Designing a nanobody against the sulfur carrier protein ThiS

The target, ThiS: MNISVNGEPREVAPGTALDALVGTLTAAPSGVAAALNETVVPRARWSATALADGDRVEILTAVQGG

The starting nanobody: EVQLLESGGGEVQPGGSLRLSCAASGFTDEVDRSSWYRQAPGKQREWVSTIYSNGATRYAESVKGRFTISRDNAKNTLYLQMSSLRAEDTAVYYCAKYVFTFVGGEPIGTFKTYWGQGTLVTVKP

Co-folded model of the target and the binder:
């Protein structure tokens, strides 16, 4: 399925949860914020937040992938 | 009031160069990152490039090696240096800036995107 991450198109497996996506972008245990479709998602809810085709994900942290 | 003002668009020959500017004012929250997008007639808006607060840059594959994003923090201005321009680069170019809202050091509420009005780049056939 196709989503965007920080405005960039990205393909992820169907059923991917937000915590898995964030884990591919950063290993930081804290200081990371995420929004889904312009709504901030608290860290405690990332594993319960499944992504859908066309979702827009915003990750506030260091740069993705170096 | 937040304002983003693009400039530097115009007509150029294939292989030519242009530098776009995006002057920013009125931001009270920390900007997470700044990006350029473009929209050609009849097409969806597409991402071109991003510069993050720490200075790291990313580019769409279609512009890698030809476009360079940069900024001047003292002037609150974002730039896109375009070179080796092609007809398919013809589009209205938009700058965007992205803000998380923080309370007590915690991100809460919404993520906000701010857009400029656009500047037209035309690469002649």
């Amino acid at each position: 399925m196709n989503i965007s991450v920080n405005g960039e198109p990205r393909e992820v497996a169907p059923g991917t949860a937000l915590d898995a996506l964030v884990g591919t972008l950063t290993a930081a245990p804290s200081g990371v914020a995420a929004a889904l479709n312009e709504t901030v998602v608290p860290r405690a809810r990332w594993s319960a937040t499944a992504l859908a085709d066309g979702d827009r994900v915003e990750i506030l942290t260091a740069v993705q992938g170096g | 009031e937040v304002q983003l003002l693009e400039s530097g668009g115009g007509e150029v020959q294939p292989g030519g160069s242009l530098r776009l500017s995006c002057a920013a004012s009125g931001f009270t929250d920390e900007v997470d990152r700044s990006s350029w997008y473009r929209q050609a007639p009849g097409k969806q808006r597409e991402w071109v490039s991003t510069i993050y607060s720490n200075g790291a840059t990313r580019y769409a594959e279609s512009v890698k090696g030809r476009f360079t994003i940069s900024r001047d923090n003292a002037k609150n201005t974002l730039y896109l240096q375009m070179s080796s321009l092609r007809a398919e680069d013809t589009a209205v170019y938009y700058c965007a800036k992205y803000v998380f809202t923080f309370v007590g050091g915690e991100p809460i509420g919404t993520f906000k995107t701010y857009w400029g009005q656009g500047t037209l780049v035309t690469v002649k056939p």

The site on ThiS combines strand residues E8, R10, A33 to A35 and E58 to T61 with loop residues N6, G7, E38 to V40, A62 and V63. Each chain is numbered sequentially, without an antibody numbering scheme. Every structure and binding effect here is computed, not measured. Each step changes the template, meaning the best nanobody so far, and changed residues always belong to the binder.

1. We begin with D32N+F102Y+P107I, in the binding loops CDR1 and CDR3. The starting nanobody cannot be placed reliably on ThiS, so the old residues have no assignable contacts. Is this variant a predicted improvement? No, it is on par, and the template stays. Its placement is just as uncertain, leaving no interface to interpret.

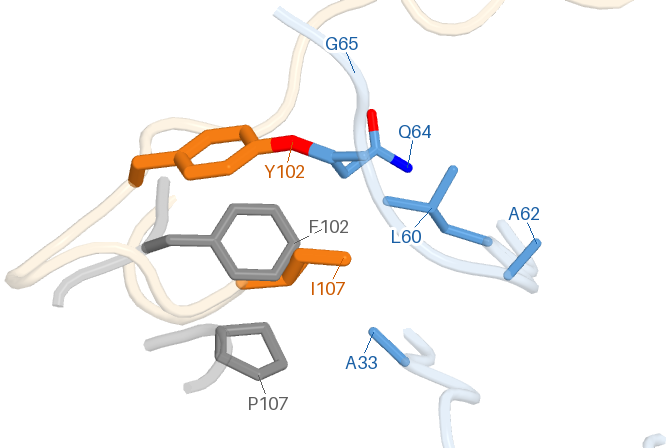
P107I and F102Y near target A33, L60 and A62, with old side chains gray, new ones orange and target residues blue. Only one of the repeated predictions is pictured each time, with dashes for its possible hydrogen bonds; the text follows the consensus of the predictions, so the two can differ.

2. F100M+G109F+T110Y redistributes aromatic rings along CDR3, again at positions with no known partners. Should we expect a gain of binding? No, it is predicted to lose binding and is dropped. With still no dependable pose, contacts cannot tell us why.

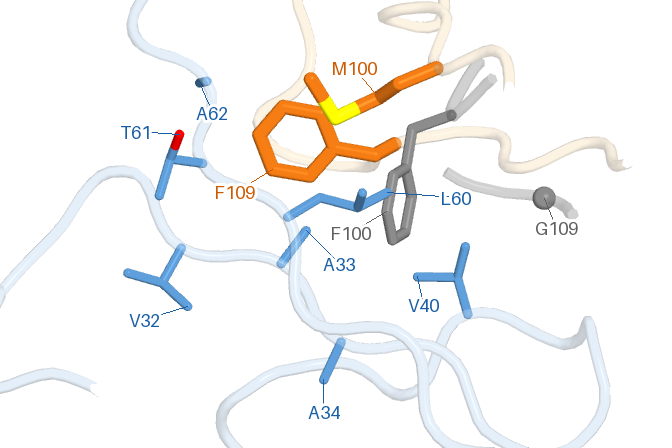
F100M and G109F with target A33, A34, V40 and L60.

3. N54E+T110S adds a negative charge to CDR2 and removes a methyl group from CDR3, on the same unplaced template. Does it do anything to predicted binding at all? Not really, it is neutral. The complex remains unresolved, and we keep the starting design.

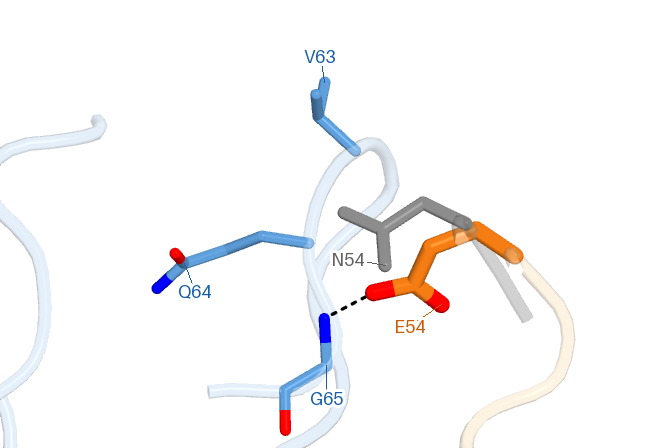
N54E with target V63, Q64 and G65.

4. F100W+F111V enlarges one CDR3 phenylalanine and shrinks another, neither with established contacts. Is predicted binding preserved, improved or reduced? Greatly improved, and this becomes the template. A credible pose appears, with W100 lying against target A33, A34, A35, V40, E58, I59 and L60. Binder V111 touches target E58 and forms a backbone hydrogen bond with target E38. The small alanines plausibly leave room for tryptophan's broad ring, although this step cannot divide the credit between the changes.

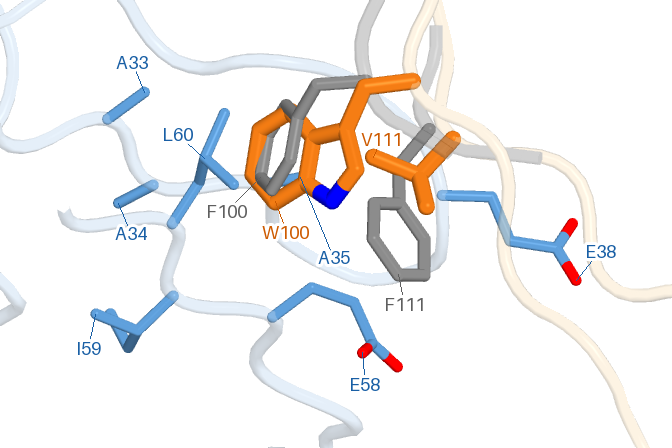
F100W and F111V with target A33 to A35, E38 and E58 to L60.

5. F102M replaces a ring resting on target L60 with a flexible chain. How does that affect modelled recognition of ThiS? Recognition looks essentially the same, and the template stands. M102 has no lasting contact, which suggests that the ring's contribution is modest.

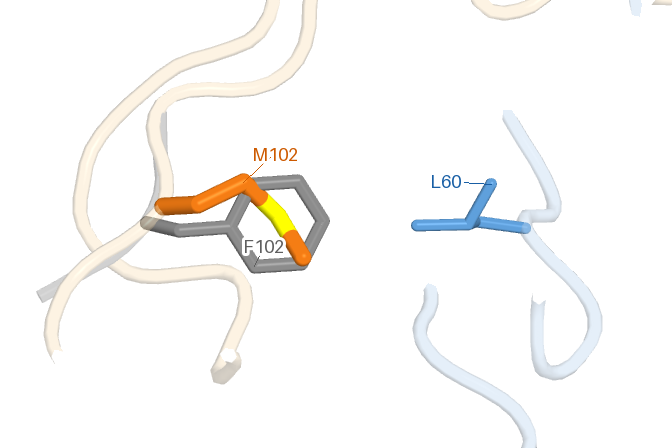
F102M with target L60.

6. R33Y+Y52Q alters neighbours of target N6. In CDR1, R33 leans on N6 and forms a salt bridge with target E58; in CDR2, Y52 hydrogen-bonds to N6 and touches target Q64. Is the variant an improvement over the template? No, the prediction is a long step backward. Y33 meets target N6 and L60, Q52 only grazes target T61, and binder Y37 reaches target G7. Binder W100 and V111 lose target I59 and E58, respectively. The new packing probably cannot replace the lost salt bridge and hydrogen bond.

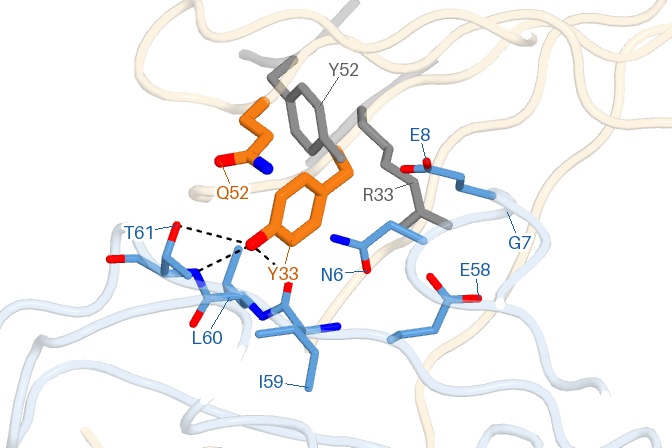
R33Y and Y52Q with target N6, E58, L60 and T61.

7. Y52Q+S53P+I108V removes the tyrosine that meets target N6 and Q64, a serine with no steady partner, and an isoleucine that brushes target V40. Should this count as a gain-of-binding variant? No, it loses predicted binding and is set aside. Q52 scarcely reaches N6, P53 finds no partner, and V108 stays marginal. Binder P107 and T110 gain contact with target V40 and E38, while W100 and V111 loosen as in step 6. Losing tyrosine's hydrogen bond without a replacement may be the cost.

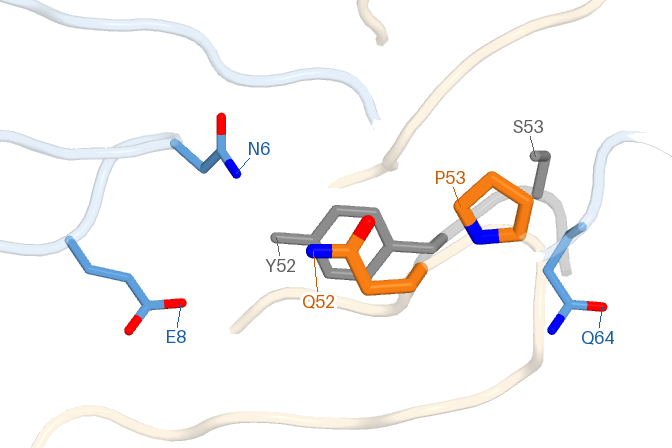
Y52Q and S53P with target N6, E8 and Q64.

8. R33Y+I108V exchanges the arginine at target N6 and E58 and trims the isoleucine near target V40. Does it do anything to binding? Yes, it is predicted to weaken it. Y33 hydrogen-bonds to N6 and E58, but a neutral hydroxyl is probably a poor substitute for a positive charge beside glutamate. V108 remains peripheral. Elsewhere, Y52, W100 and V111 shed some packing, and binder R58 approaches target R10, a possible repulsion.

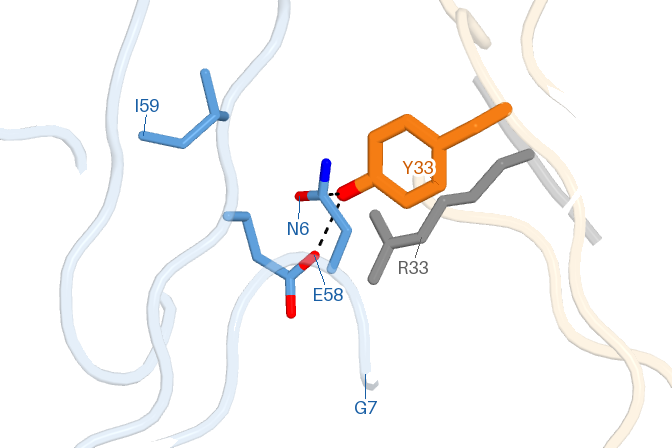
R33Y with target N6, G7, E58 and I59.

9. R33T changes only that arginine, the partner of target N6 and E58. Is modelled binding preserved, improved or reduced? Sharply reduced, so R33 stays. The short threonine just skims target I59, and the pose shifts. Binder T50 bonds to the backbone of N6, Y52 settles against N6 and leaves target Q64, and binder R58 nears the like-charged target R10. Arginine's reach and charge appear to help hold the nanobody in position.

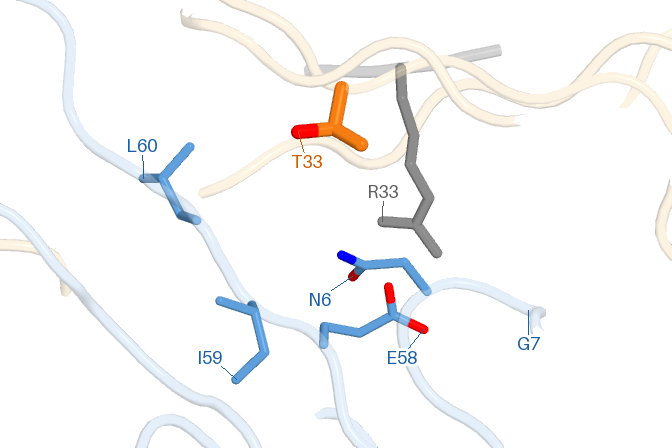
R33T with target N6, E58 and I59.

10. D32N removes the charge from a CDR1 residue that only brushes target L60. What might that do to recognition? Predicted recognition improves, and N32 joins the template. It touches L60 just as lightly, so the contacts do not explain the gain. Binder W100 and V111 lose target I59 and E58 here too, which warns us against blaming earlier setbacks on those losses.

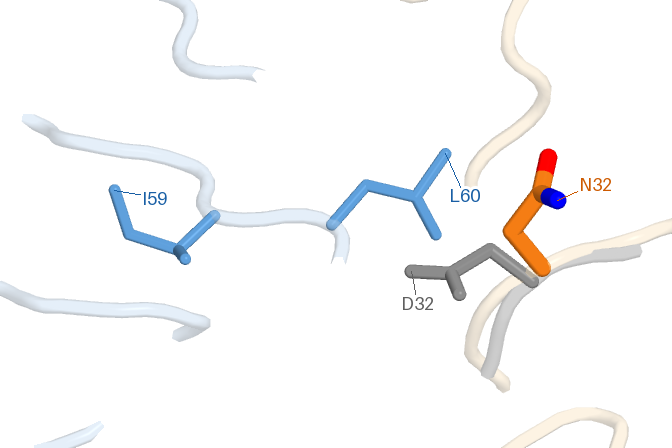
D32N with target I59 and L60.

11. Consider R33Y+Y52Q+S53P. In this template, R33 bonds to the backbone of target N6 and pairs with target E58, Y52 bonds to N6, and S53 is unengaged. Is the variant a predicted improvement? No, it is far worse and is discarded. Yet contacts multiply: Q52 bonds to the backbone of target I59 and T61, P53 meets target L60 and A62, and binder N54 pairs backbones with T61. Y33 hydrogen-bonds to N6 and E58. Losing the salt bridge, and perhaps binder R58's contact with target E8, seems to outweigh all this.

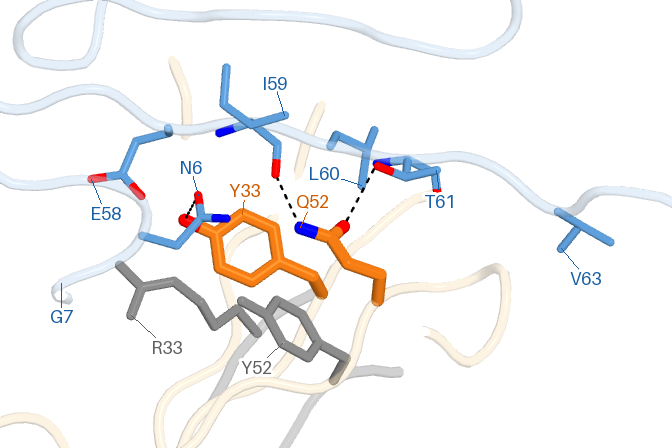
R33Y and Y52Q with target N6 and E58 to T61.

12. Y52Q+S53P+Y98H replaces the tyrosine bonded to target N6, the unengaged serine, and a CDR3 tyrosine at the fringe of target E58. Should we expect a gain of binding? Yes, it gains predicted binding and becomes the template. Q52 bonds to the backbone of target I59 and T61, P53 covers target L60 and A62, and binder N54 pairs backbones with T61. Binder V31 reaches L60, and R33 gains hydrogen bonding to N6. The CDR2 fit seems to pay when R33 is present, though it did not form in step 7, on the earlier template. H98 hardly touches E58, but we cannot exclude a contribution from it.

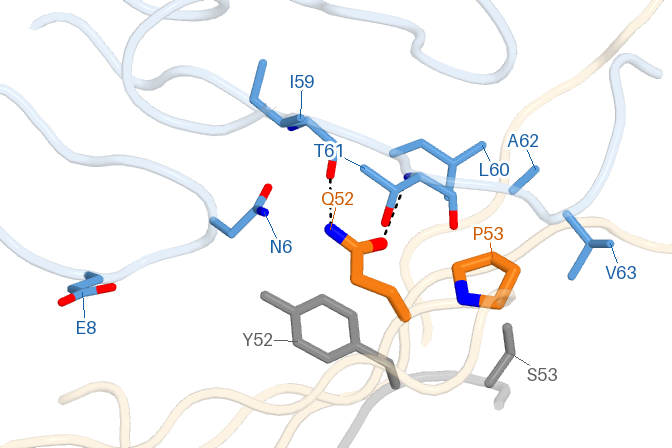
Y52Q and S53P with target N6 and I59 to A62.

13. In N54S+F102Q+G109W, the outgoing asparagine hydrogen-bonds to target T61, the phenylalanine rests on target L60, and the glycine pairs backbones with target V40. Does this affect binding at all? Yes, the prediction weakens severely, and no reliable pose remains. Since position 102 tolerated methionine, crowding by tryptophan at 109 is a reasonable suspect, but no change is isolated.

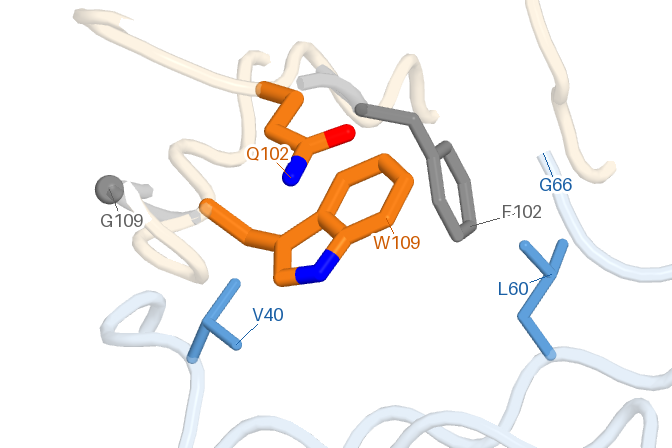
G109W and F102Q laid onto the template's pose, with target V40, L60 and G66.

14. N54Y+W100F+I108L changes the partner of target T61, the tryptophan over the target's alanine patch, and the isoleucine near target V40. Is predicted binding preserved, improved or reduced? Heavily reduced. Y54 lies along target A62, V63 and Q64 without bonding to T61, and binder Q52 leaves target L60. F100 keeps tryptophan's partners, while L108 stays marginal. Disrupted CDR2 pairing is a likely cause, and the smaller ring at 100 may add to it.

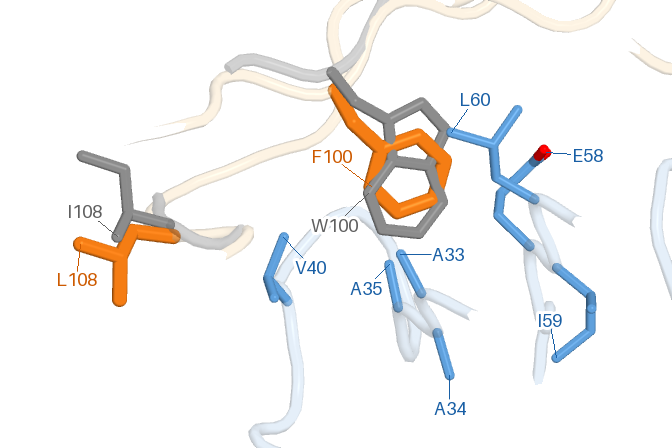
W100F and I108L with target A33 to A35, V40 and L60.

15. R33G+N54S+I108T shortens the residues that hold target N6 and E58, bond to target T61, and brush target V40. How does recognition fare? It is predicted to suffer badly. Neither G33 nor S54 keeps a stable contact, T108 remains peripheral, and binder V31 and Q52 come away from target L60. The nanobody has probably lost its polar anchoring in both CDR1 and CDR2.

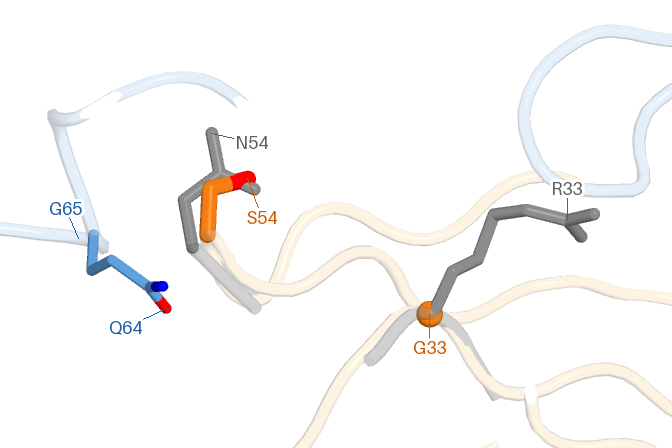
N54S and R33G, with the old binder laid onto the new pose, and target Q64 and G65.

16. G105N adds a side chain at a CDR3 position with no persistent target contact. Is it an improvement over the template? No, predicted binding is on par, and we keep glycine. N105 also finds no partner, consistent with a position outside the interface.

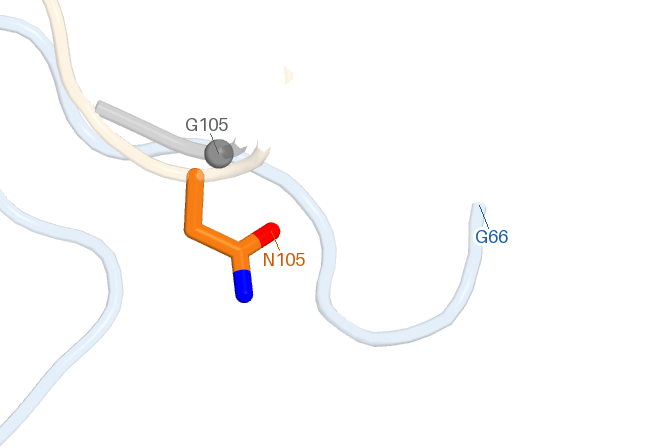
G105N with target G66.

17. W100N puts a small amide in place of the ring spanning target A33 to A35, V40, E58 and L60. Should it be considered a gain-of-binding variant? No, the predicted loss is large, and the nanobody can no longer be placed with confidence. This lone change shows how much position 100 matters, presumably because a short polar group cannot cover such a broad, mostly nonpolar surface.

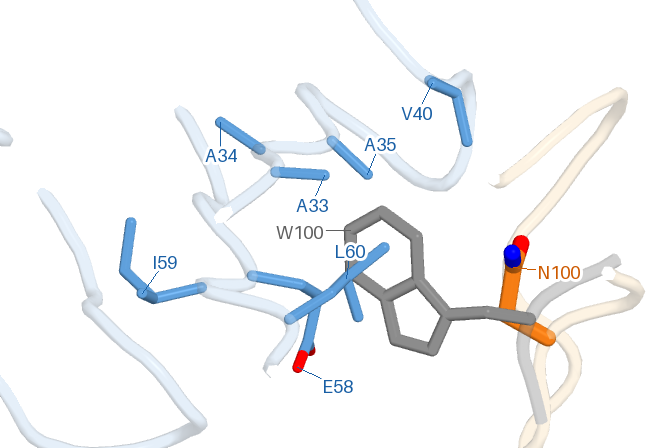
W100N with target A33 to A35, V40, E58 and L60.

18. N54S+W100M replaces the asparagine bonded to target T61 and that same broadly packed tryptophan. Does it do anything to predicted binding? Yes, it weakens it, and the template stays. S54 preserves the T61 hydrogen bonds this time, and binder V111 regains target E58. M100 holds target A33, A34, E58 and L60 but misses A35 and V40, so reduced coverage is the likelier cause, though the changes came together.

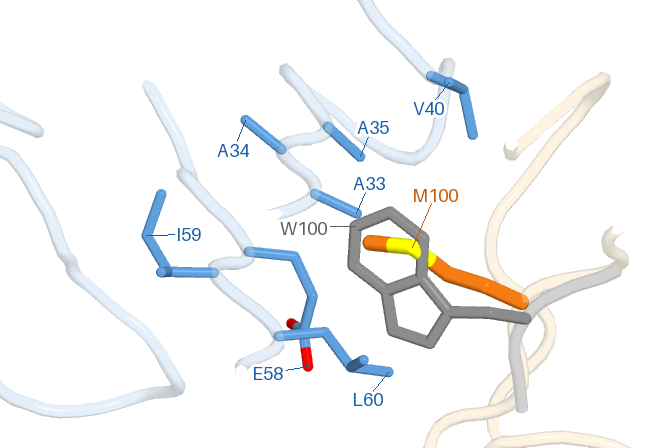
W100M with target A33 to A35, V40, E58 and L60.

The best design is the template from step 12, carrying D32N+Y52Q+S53P+Y98H+F100W+F111V. It has a confidently modelled interface and is predicted to bind far better than the start.

Its sequence: EVQLLESGGGEVQPGGSLRLSCAASGFTDEVNRSSWYRQAPGKQREWVSTIQPNGATRYAESVKGRFTISRDNAKNTLYLQMSSLRAEDTAVYYCAKHVWTFVGGEPIGTVKTYWGQGTLVTVKP

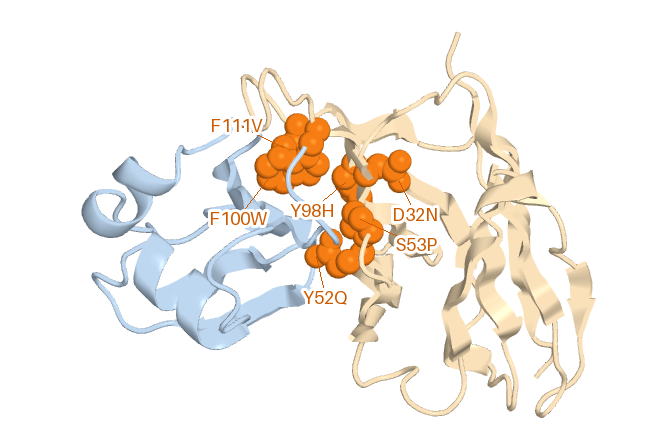
The final complex, with ThiS pale blue, the nanobody pale orange and side chains that differ from the start as orange spheres.

So what does ThiS want from a binder? The predictions favor a broad hydrophobic ring at binder position 100, tryptophan among those tried, over target A33 to A35, V40 and L60. They also favor a long, positive arginine at binder position 33, reaching target E58 and N6. Single changes support both choices.

They further favor loops that meet the target's backbone. Binder Q52 and N54 bond along target I59 and T61, with P53 against target L60 and A62, while binder G109 and V111 pair with target V40 and E38. That evidence comes from combined changes, as does the case for H98. Neutral N32 is preferred to aspartate for reasons the contacts leave open, and binder positions 102 and 105 show some tolerance.

The predictions argue against removing the charge of binder R33, putting a small polar residue at 100 and, less certainly, adding bulk at 54 or 109. In these models, extra contacts elsewhere never make up for losing the salt bridge to target E58.